# Questions at the interface of a nanobody and a Streptomyces protein

The target is a helicase associated domain-containing protein from Streptomyces.

Target sequence: MKPLETPSPAPAVARTKGPSKAQTAFQRGLAALTQWIEREGDRPVPRKAAMILPDGTETKLGIWYSNIKQRRDKLDQQQLDALRHLGVEWE

Starting nanobody (both chains are numbered sequentially): EVQLVESGGGLVQPGRSLTLSCAASGFTGSGLRAGWYRQAPGKQRELVAAIIARRTHYIDSVRGRFTISRDNAKNSIYLQMNSLRPEDTALYYCARKSLDLVSLKTFEYWGQGTQVTVSS

Structure prediction before any mutation:
């Protein structure tokens, strides 16, 4: 009989890879878009729209939204699904 | 860890009203998409009403009688049911889709249901 040691936790579960700067920018934009939709419903996002995120920082939502619309063919499926969840559809 | 708890069901006479409530706990992402579904005995579960942000949708048989609403401060959605009819008898389920802004995954959650019975 051989007792197994309990797995030593902590160091092996640390994320070895954080989100890229592009992923972080997308997540921040998505958070800002969520706030916009909760406040404004289905009103279009004006180019000048900006939102203060919970960490106190500002996100220029209107510019971000315009940029991802122009780059929509470069978004991966997970990003597209997240946008669809918020009701964003581009023809 | 996410729980949806429906309440407000009961036995009522035709023409009366009920308000269903659905309280969510443990939620950590965007929950802009939520809805009420119902299942009568021997039938498939059907959508009744949905809400996406402030946009609402109803099936034709309940339009004008039922109103879905949301209270973000209480993390709750409601279904006001007026002018109830016997065909509204069903087990009513709250459903919510969440978006985790970190992982970008979506998750679907269901309550256990609250019974609404409309009978003389």
């Amino acid at each position: 009989m051989k007792p197994l040691e309990t797995p030593s936790p902590a160091p092996a579960v640390a994320r070895t890879k954080g989100p890229s700067k592009a992923q972080t920018a997308f997540q921040r934009g998505l958070a800002a878009l969520t706030q916009w939709i909760e406040r404004e419903g289905d009103r279009p996002v004006p180019r000048k729209a900006a939102m203060i995120l919970p960490d106190g920082t500002e996100t220029k939502l209107g510019i971000w939204y315009s940029n991802i619309k122009q780059r929509r063919d470069k978004l991966d499926q997970q990003q597209l699904d997240a946008l669809r969840h918020l009701g964003v559809e581009w023809e | 860890e996410v729980q949806l708890v429906e309440s407000g069901g009961g036995l009522v006479q035709p023409g009366r009203s009920l308000t269903l409530s659905c309280a969510a706990s443990g939620f950590t992402g965007s929950g802009l998409r939520a809805g009420w579904y119902r299942q009568a005995p021997g039938k498939q579960r059907e959508l009744v009403a949905a809400i996406i942000a402030r946009r609402t949708h109803y099936i034709d048989s309940v339009r004008g009688r039922f109103t879905i609403s949301r209270d973000n401060a209480k993390n709750s959605i409601y279904l006001q049911m007026n002018s109830l009819r016997p065909e509204d008898t069903a087990l009513y389920y709250c459903a919510r889709k969440s978006l985790d802004l970190v992982s970008l995954k979506t998750f679907e959650y269901w309550g256990q249901g609250t019974q609404v019975t409309v009978s003389s």

All structures and binding effects here, however plausible, are computed rather than measured.

## CDR1 and CDR3 along the target helices

Q: Suppose the binder receives tyrosine in place of Leu32 and leucine in place of Ser103. What happens to binding?

A: Little change is predicted, and the starting design stays. Leu32 rests against target Ile37, Glu38 and Leu86, whereas the larger tyrosine meets target His85 in a shifted pose. Binder position 103 keeps its hydrogen bond to target Gln78, which uses the binder's backbone.

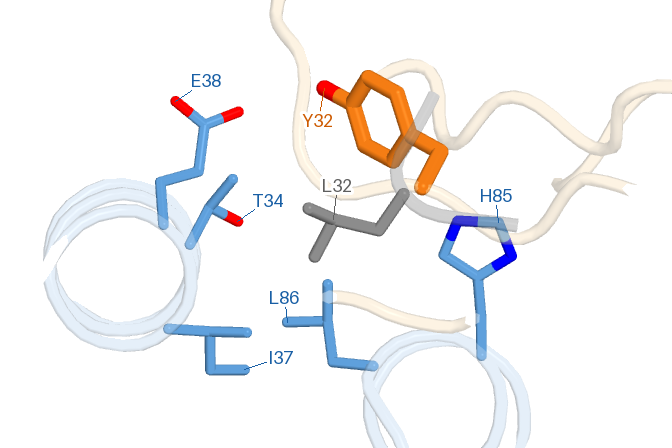
Tyrosine in place of Leu32 near target Ile37, His85 and Leu86, with the old side chain gray, the new orange and target residues blue. These views use one predicted model apiece and draw its polar contacts as dashes; the description keeps to bonds found in a majority of the models.

Q: Is it correct that tyrosine in place of Leu99, with threonine in place of Leu101, outperforms the starting design?

A: No, predicted binding is worse. These CDR3 leucines together cover a largely nonpolar target patch: Leu30, Ala31, Ala82, His85 and Leu86. The mutant cannot be placed reliably, but a bulky ring or a short polar side chain may suit that patch poorly.

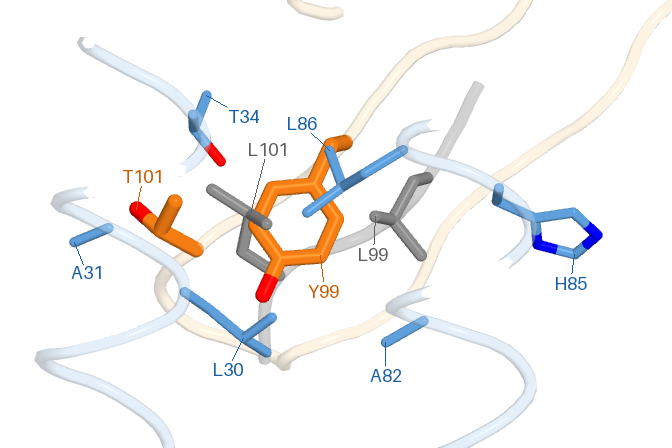
Tyrosine in place of Leu99 and threonine in place of Leu101, near target Leu30, Ala82 and His85.

Q: Should a mutant with isoleucine in place of Ser30 and glycine in place of Ala53 bind worse?

A: No, it is predicted to bind better and becomes the best design so far. In CDR1, Ser30 only grazes the target, while Ile30 lies against target Thr34. Binder position 53 brushes target Ile37 either way. Added nonpolar contact plausibly helps, though neither replacement is tested alone.

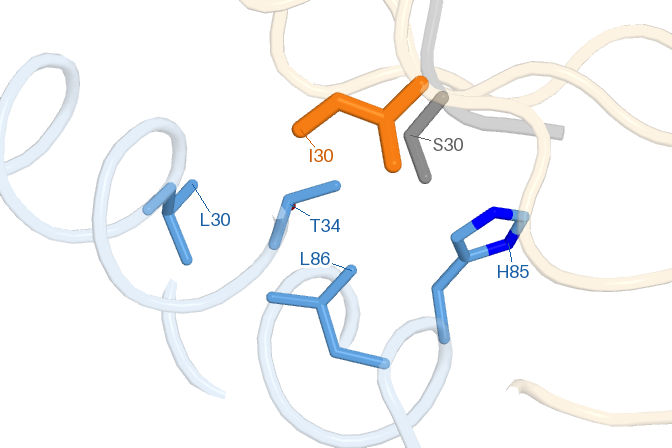
Isoleucine in place of Ser30, near target Thr34, His85 and Leu86.

Q: Would it improve the best design so far to put serine in place of Ile30, lysine in place of Arg33, lysine in place of His57 and glycine in place of Val102?

A: No, this is a predicted setback. Beforehand, Ile30 touches target Thr34, Arg33 hydrogen-bonds to the backbone of target Arg84 and His85, and Val102's backbone bonds to target Gln27. Binder His57 has no steady partner. Losing the isoleucine may matter, but the mutant's placement is too uncertain to tell.

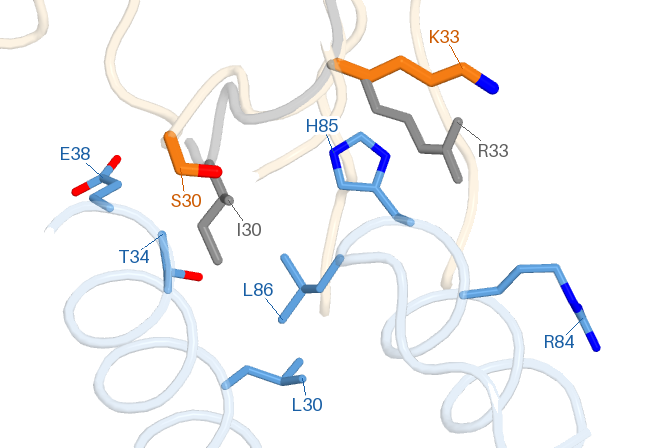
Serine in place of Ile30 and lysine in place of Arg33, overlaid on the earlier pose near target Thr34, Arg84 and His85.

## CDR2 and the edges of the interface

Q: Suppose the binder takes tryptophan in place of Leu32, asparagine in place of Arg54, glutamine in place of Arg55 and serine in place of Lys97. What follows?

A: Predicted binding weakens greatly, and no dependable pose emerges. Leu32 had nestled among target Thr34, Ile37, Glu38 and Leu86. The CDR2 arginines reached the target loop at Gly41 and Asp42, and Lys97 skimmed target His85. Crowding by tryptophan or losing three positive charges could contribute.

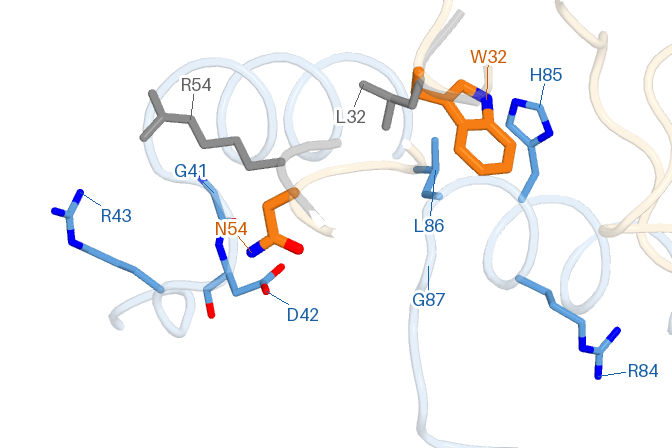
Tryptophan in place of Leu32 and asparagine in place of Arg54, overlaid on the earlier pose near target Gly41, Asp42 and Leu86.

Q: Does a mutant with tyrosine in place of Arg54, glutamine in place of Thr106, tyrosine in place of Phe107 and leucine in place of Glu108 outperform the best design so far?

A: Yes, modelled binding improves, and all four replacements carry forward. Thr106 simply touches target His85; the longer glutamine adds hydrogen bonds to that residue and to the backbone of target Asp81. Tyr54 rests on target Glu38 and Gly41, giving up arginine's bonds to the target backbone. Binder positions 107 and 108, previously unengaged, reach target Pro11 and Glu5. Glutamine's bonds are an attractive explanation, but their effect is not isolated.

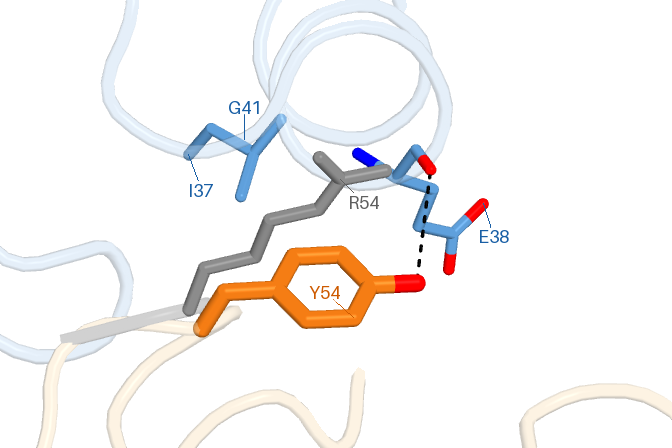
Tyrosine in place of Arg54 near target Ile37, Glu38 and Gly41, with the old binder overlaid on the new pose.

Q: Should we expect worse binding with lysine in place of Tyr54 and threonine in place of Tyr107?

A: No, the prediction is about the same, and both tyrosines stay. Lys54 still touches target Gly41 and bonds to the backbone of target Arg39, while Thr107 loses contact with target Pro11. Neither ring seems essential.

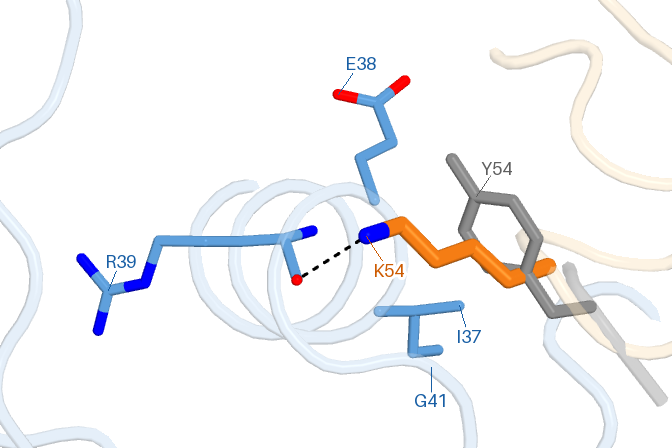
Lysine in place of Tyr54, near target Glu38, Arg39 and Gly41.

Q: Would switching to valine in place of Ile30, arginine in place of Gly31, glycine in place of Leu104 and arginine in place of Tyr107 be an improvement?

A: No, it is a large computed setback, with no trustworthy pose. Previously, Ile30 meets target Thr34 and His85, Gly31 grazes that histidine, Leu104 lies against target Phe26 and Gln78, and Tyr107 touches target Pro11. Removing leucine's nonpolar surface or forcing arginine into glycine's space might each be costly.

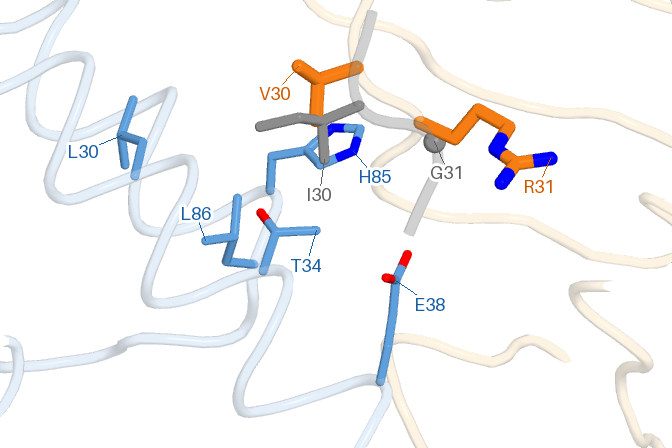
Valine in place of Ile30 and arginine in place of Gly31, overlaid on the earlier pose near target Thr34 and His85.

Q: Suppose we introduce phenylalanine in place of Gly53 and glutamine in place of Ser103. How does binding respond?

A: It is predicted to weaken. Where glycine hardly reaches target Ile37, phenylalanine presses on target Ile37, Leu86 and Gly87. However, the pose shifts, and binder Ile30 and Leu32 lose their backbone bonds to target His85. Gln103 retains the bond to target Gln78, so the ring may be levering CDR1 out of position.

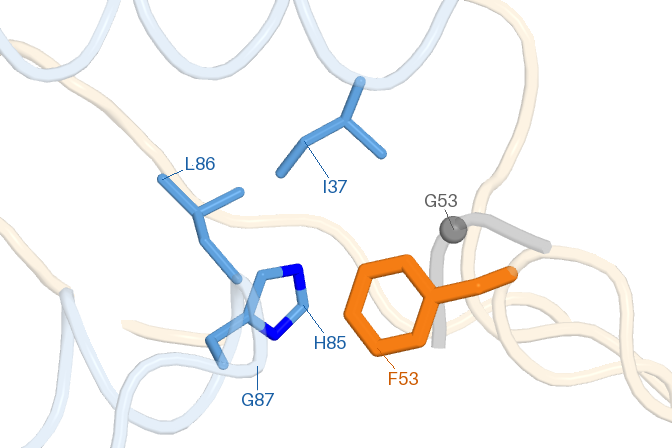
Phenylalanine in place of Gly53, near target Ile37, Leu86 and Gly87.

Q: Is it fair to say that arginine in place of Val102, with phenylalanine in place of Lys105, beats the best design so far?

A: No, it falls far behind in predicted binding. In CDR3, Val102 bonds to target Gln27 through its backbone, and Lys105 scarcely meets target Gln78. The mutant has no reliable placement, and these sparse contacts do not explain the loss.

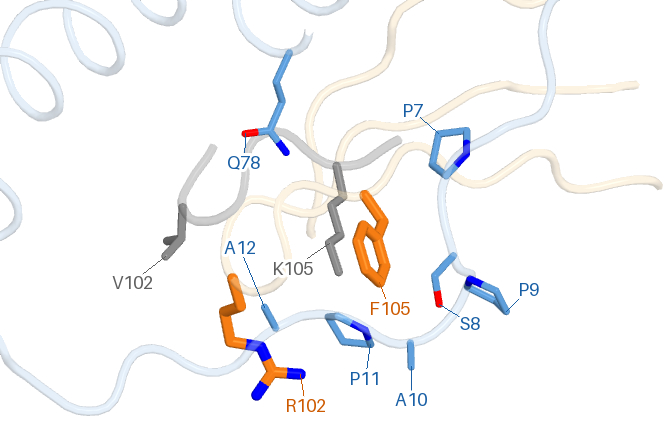
Phenylalanine in place of Lys105 and arginine in place of Val102, overlaid on the earlier pose near target Pro7 to Ala12 and Gln78.

Q: Should asparagine in place of Tyr54, together with phenylalanine in place of Lys105, make binding worse?

A: Yes, far worse in the prediction, which leaves the pose unresolved. Short asparagine may miss target Glu38 and Gly41, which tyrosine reaches. Yet both mutants with Phe105 fare badly, so binder Lys105 may matter more than its faint contact suggests.

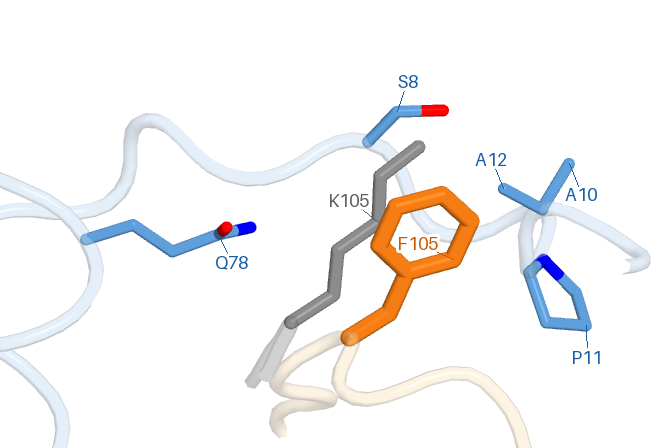
Phenylalanine in place of Lys105, overlaid on the earlier pose near target Pro11 and Gln78.

## Around target His85 and Gln27

Q: Would moving to threonine in place of Arg33 and tyrosine in place of Arg55 improve the binder?

A: No, a large setback is predicted. Arg33 bonds to the backbone of target Arg84 and leans on target His85, while Arg55 bonds to the backbone of target Gly87. The new contacts are uncertain, but long, flexible hydrogen-bond donors may suit these sites better.

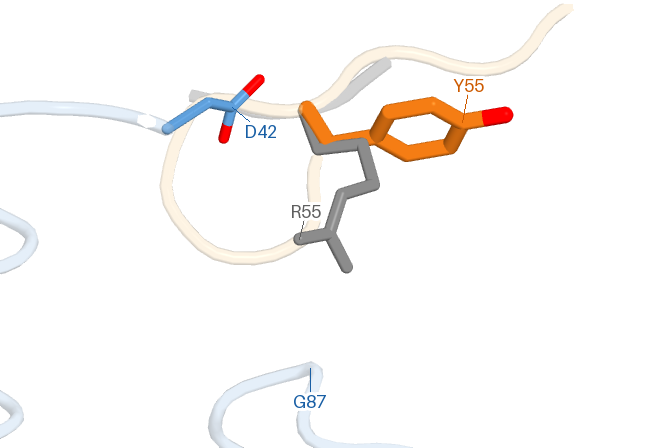
Tyrosine in place of Arg55, overlaid on the earlier pose near target Asp42 and Gly87.

Q: Suppose the binder carries phenylalanine in place of Ile30 and threonine in place of Leu101. What happens?

A: Computed binding drops sharply. The new side chains still touch target Thr34 and Leu30, respectively, but the positions lose their backbone bonds to target His85 and Gln27. The ring may fit poorly, or threonine may bury too little nonpolar surface; both mutants containing Thr101 lose ground.

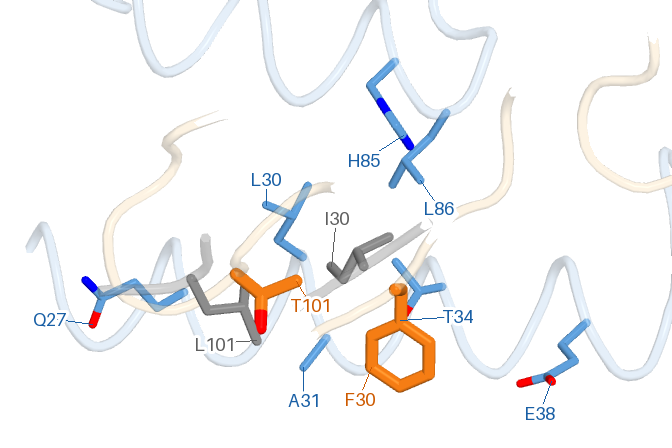
Phenylalanine in place of Ile30 and threonine in place of Leu101, near target Gln27, Leu30, Thr34 and His85.

Q: Does a mutant with serine in place of Ile30, arginine in place of Tyr54, glycine in place of Val102 and threonine in place of Gln106 outperform the best design so far?

A: No, it is predicted to bind far worse. Ser30 only skims target Thr34, Arg54 keeps target Gly41 but not Glu38, and Gly102 loses the bond to target Gln27. Perhaps most importantly, binder positions 30, 32 and 106 all stop hydrogen-bonding to target His85.

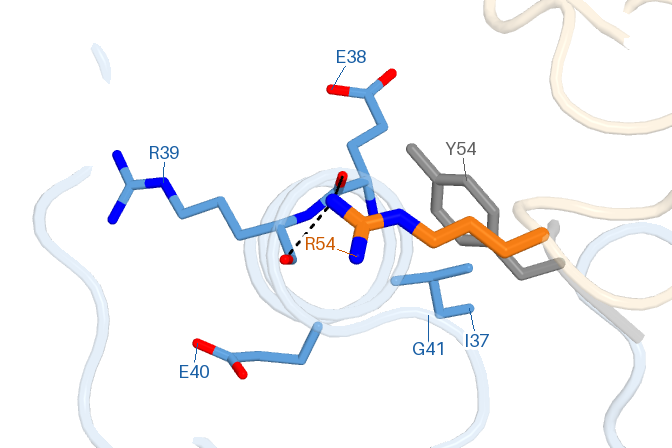
Arginine in place of Tyr54, near target Ile37 to Gly41.

Q: Should lysine in place of Arg33, with glycine in place of Val102, weaken binding?

A: No, predicted binding improves, and both replacements are kept. Lys33 gives up arginine's bond to target Arg84 but stays against target His85, bonding to it through its own backbone. Gly102 merely brushes target Gln27, while binder Ile52, Asn72 and Leu104 gain contacts with target His85, Glu38 and Gln27, respectively. This pair also appeared in the weaker mutant with Ser30 and Lys57, suggesting that those companions or the earlier background caused that loss.

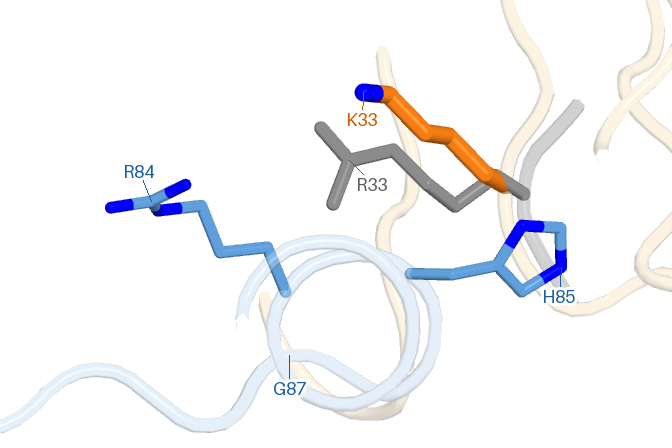
Lysine in place of Arg33, near target Arg84, His85 and Gly87.

Q: Would serine in place of Ile52, leucine in place of Gly53, isoleucine in place of Tyr54 and leucine in place of Lys97 improve on that design?

A: No, the modelled setback is large, with no convincing pose. Ile52 had rested on target His85 and Tyr54 on target Ile37, Gly41 and Asp42, while binder Gly53 and Lys97 made only glancing contact. Bulk at position 53 may again interfere, although the four effects cannot be separated.

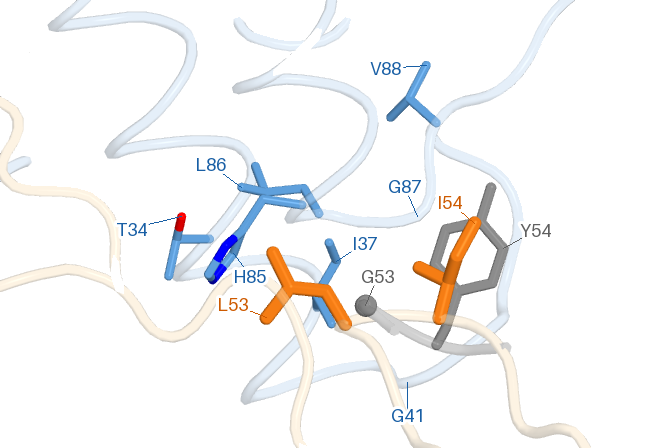
Isoleucine in place of Tyr54 and leucine in place of Gly53, overlaid on the earlier pose near target Ile37, Gly41 and Leu86.

## The whole interface

The best design overall carries Ile30, Lys33, Gly53, Tyr54, Gly102, Gln106, Tyr107 and Leu108. It is predicted to bind far better than the start, with a confidently modelled interface.

Final sequence: EVQLVESGGGLVQPGRSLTLSCAASGFTGIGLKAGWYRQAPGKQRELVAAIIGYRTHYIDSVRGRFTISRDNAKNSIYLQMNSLRPEDTALYYCARKSLDLGSLKQYLYWGQGTQVTVSS

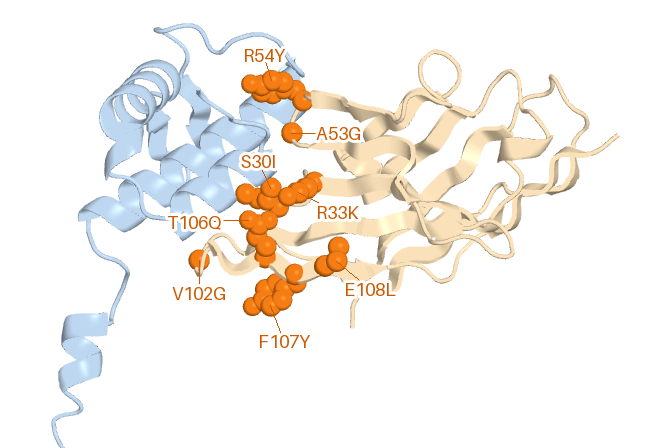
The final complex, with the target pale blue, the binder pale orange and side chains that differ from the start as orange spheres.

Q: What does this target want from a binder?

A: The predictions favor surrounding target His85 with hydrogen bonds, from the binder's backbone at positions 30, 32 and 33 and from glutamine at 106. They also favor aliphatic side chains along the helices: Ile30 and Leu32 by target Thr34, Leu99 by target Ala82, Leu101 by target Leu30 and Leu104 by target Phe26. Long, positive side chains appear to suit binder positions 33 and 55, while 54 accepts tyrosine or lysine beside target Gly41.

The predictions disfavor designs with bulk at binder position 53, serine or phenylalanine at 30, asparagine at 54, phenylalanine at 105, or smaller residues replacing the CDR3 leucines at 101 and 104. Because the replacements come in groups, each preference remains an inference.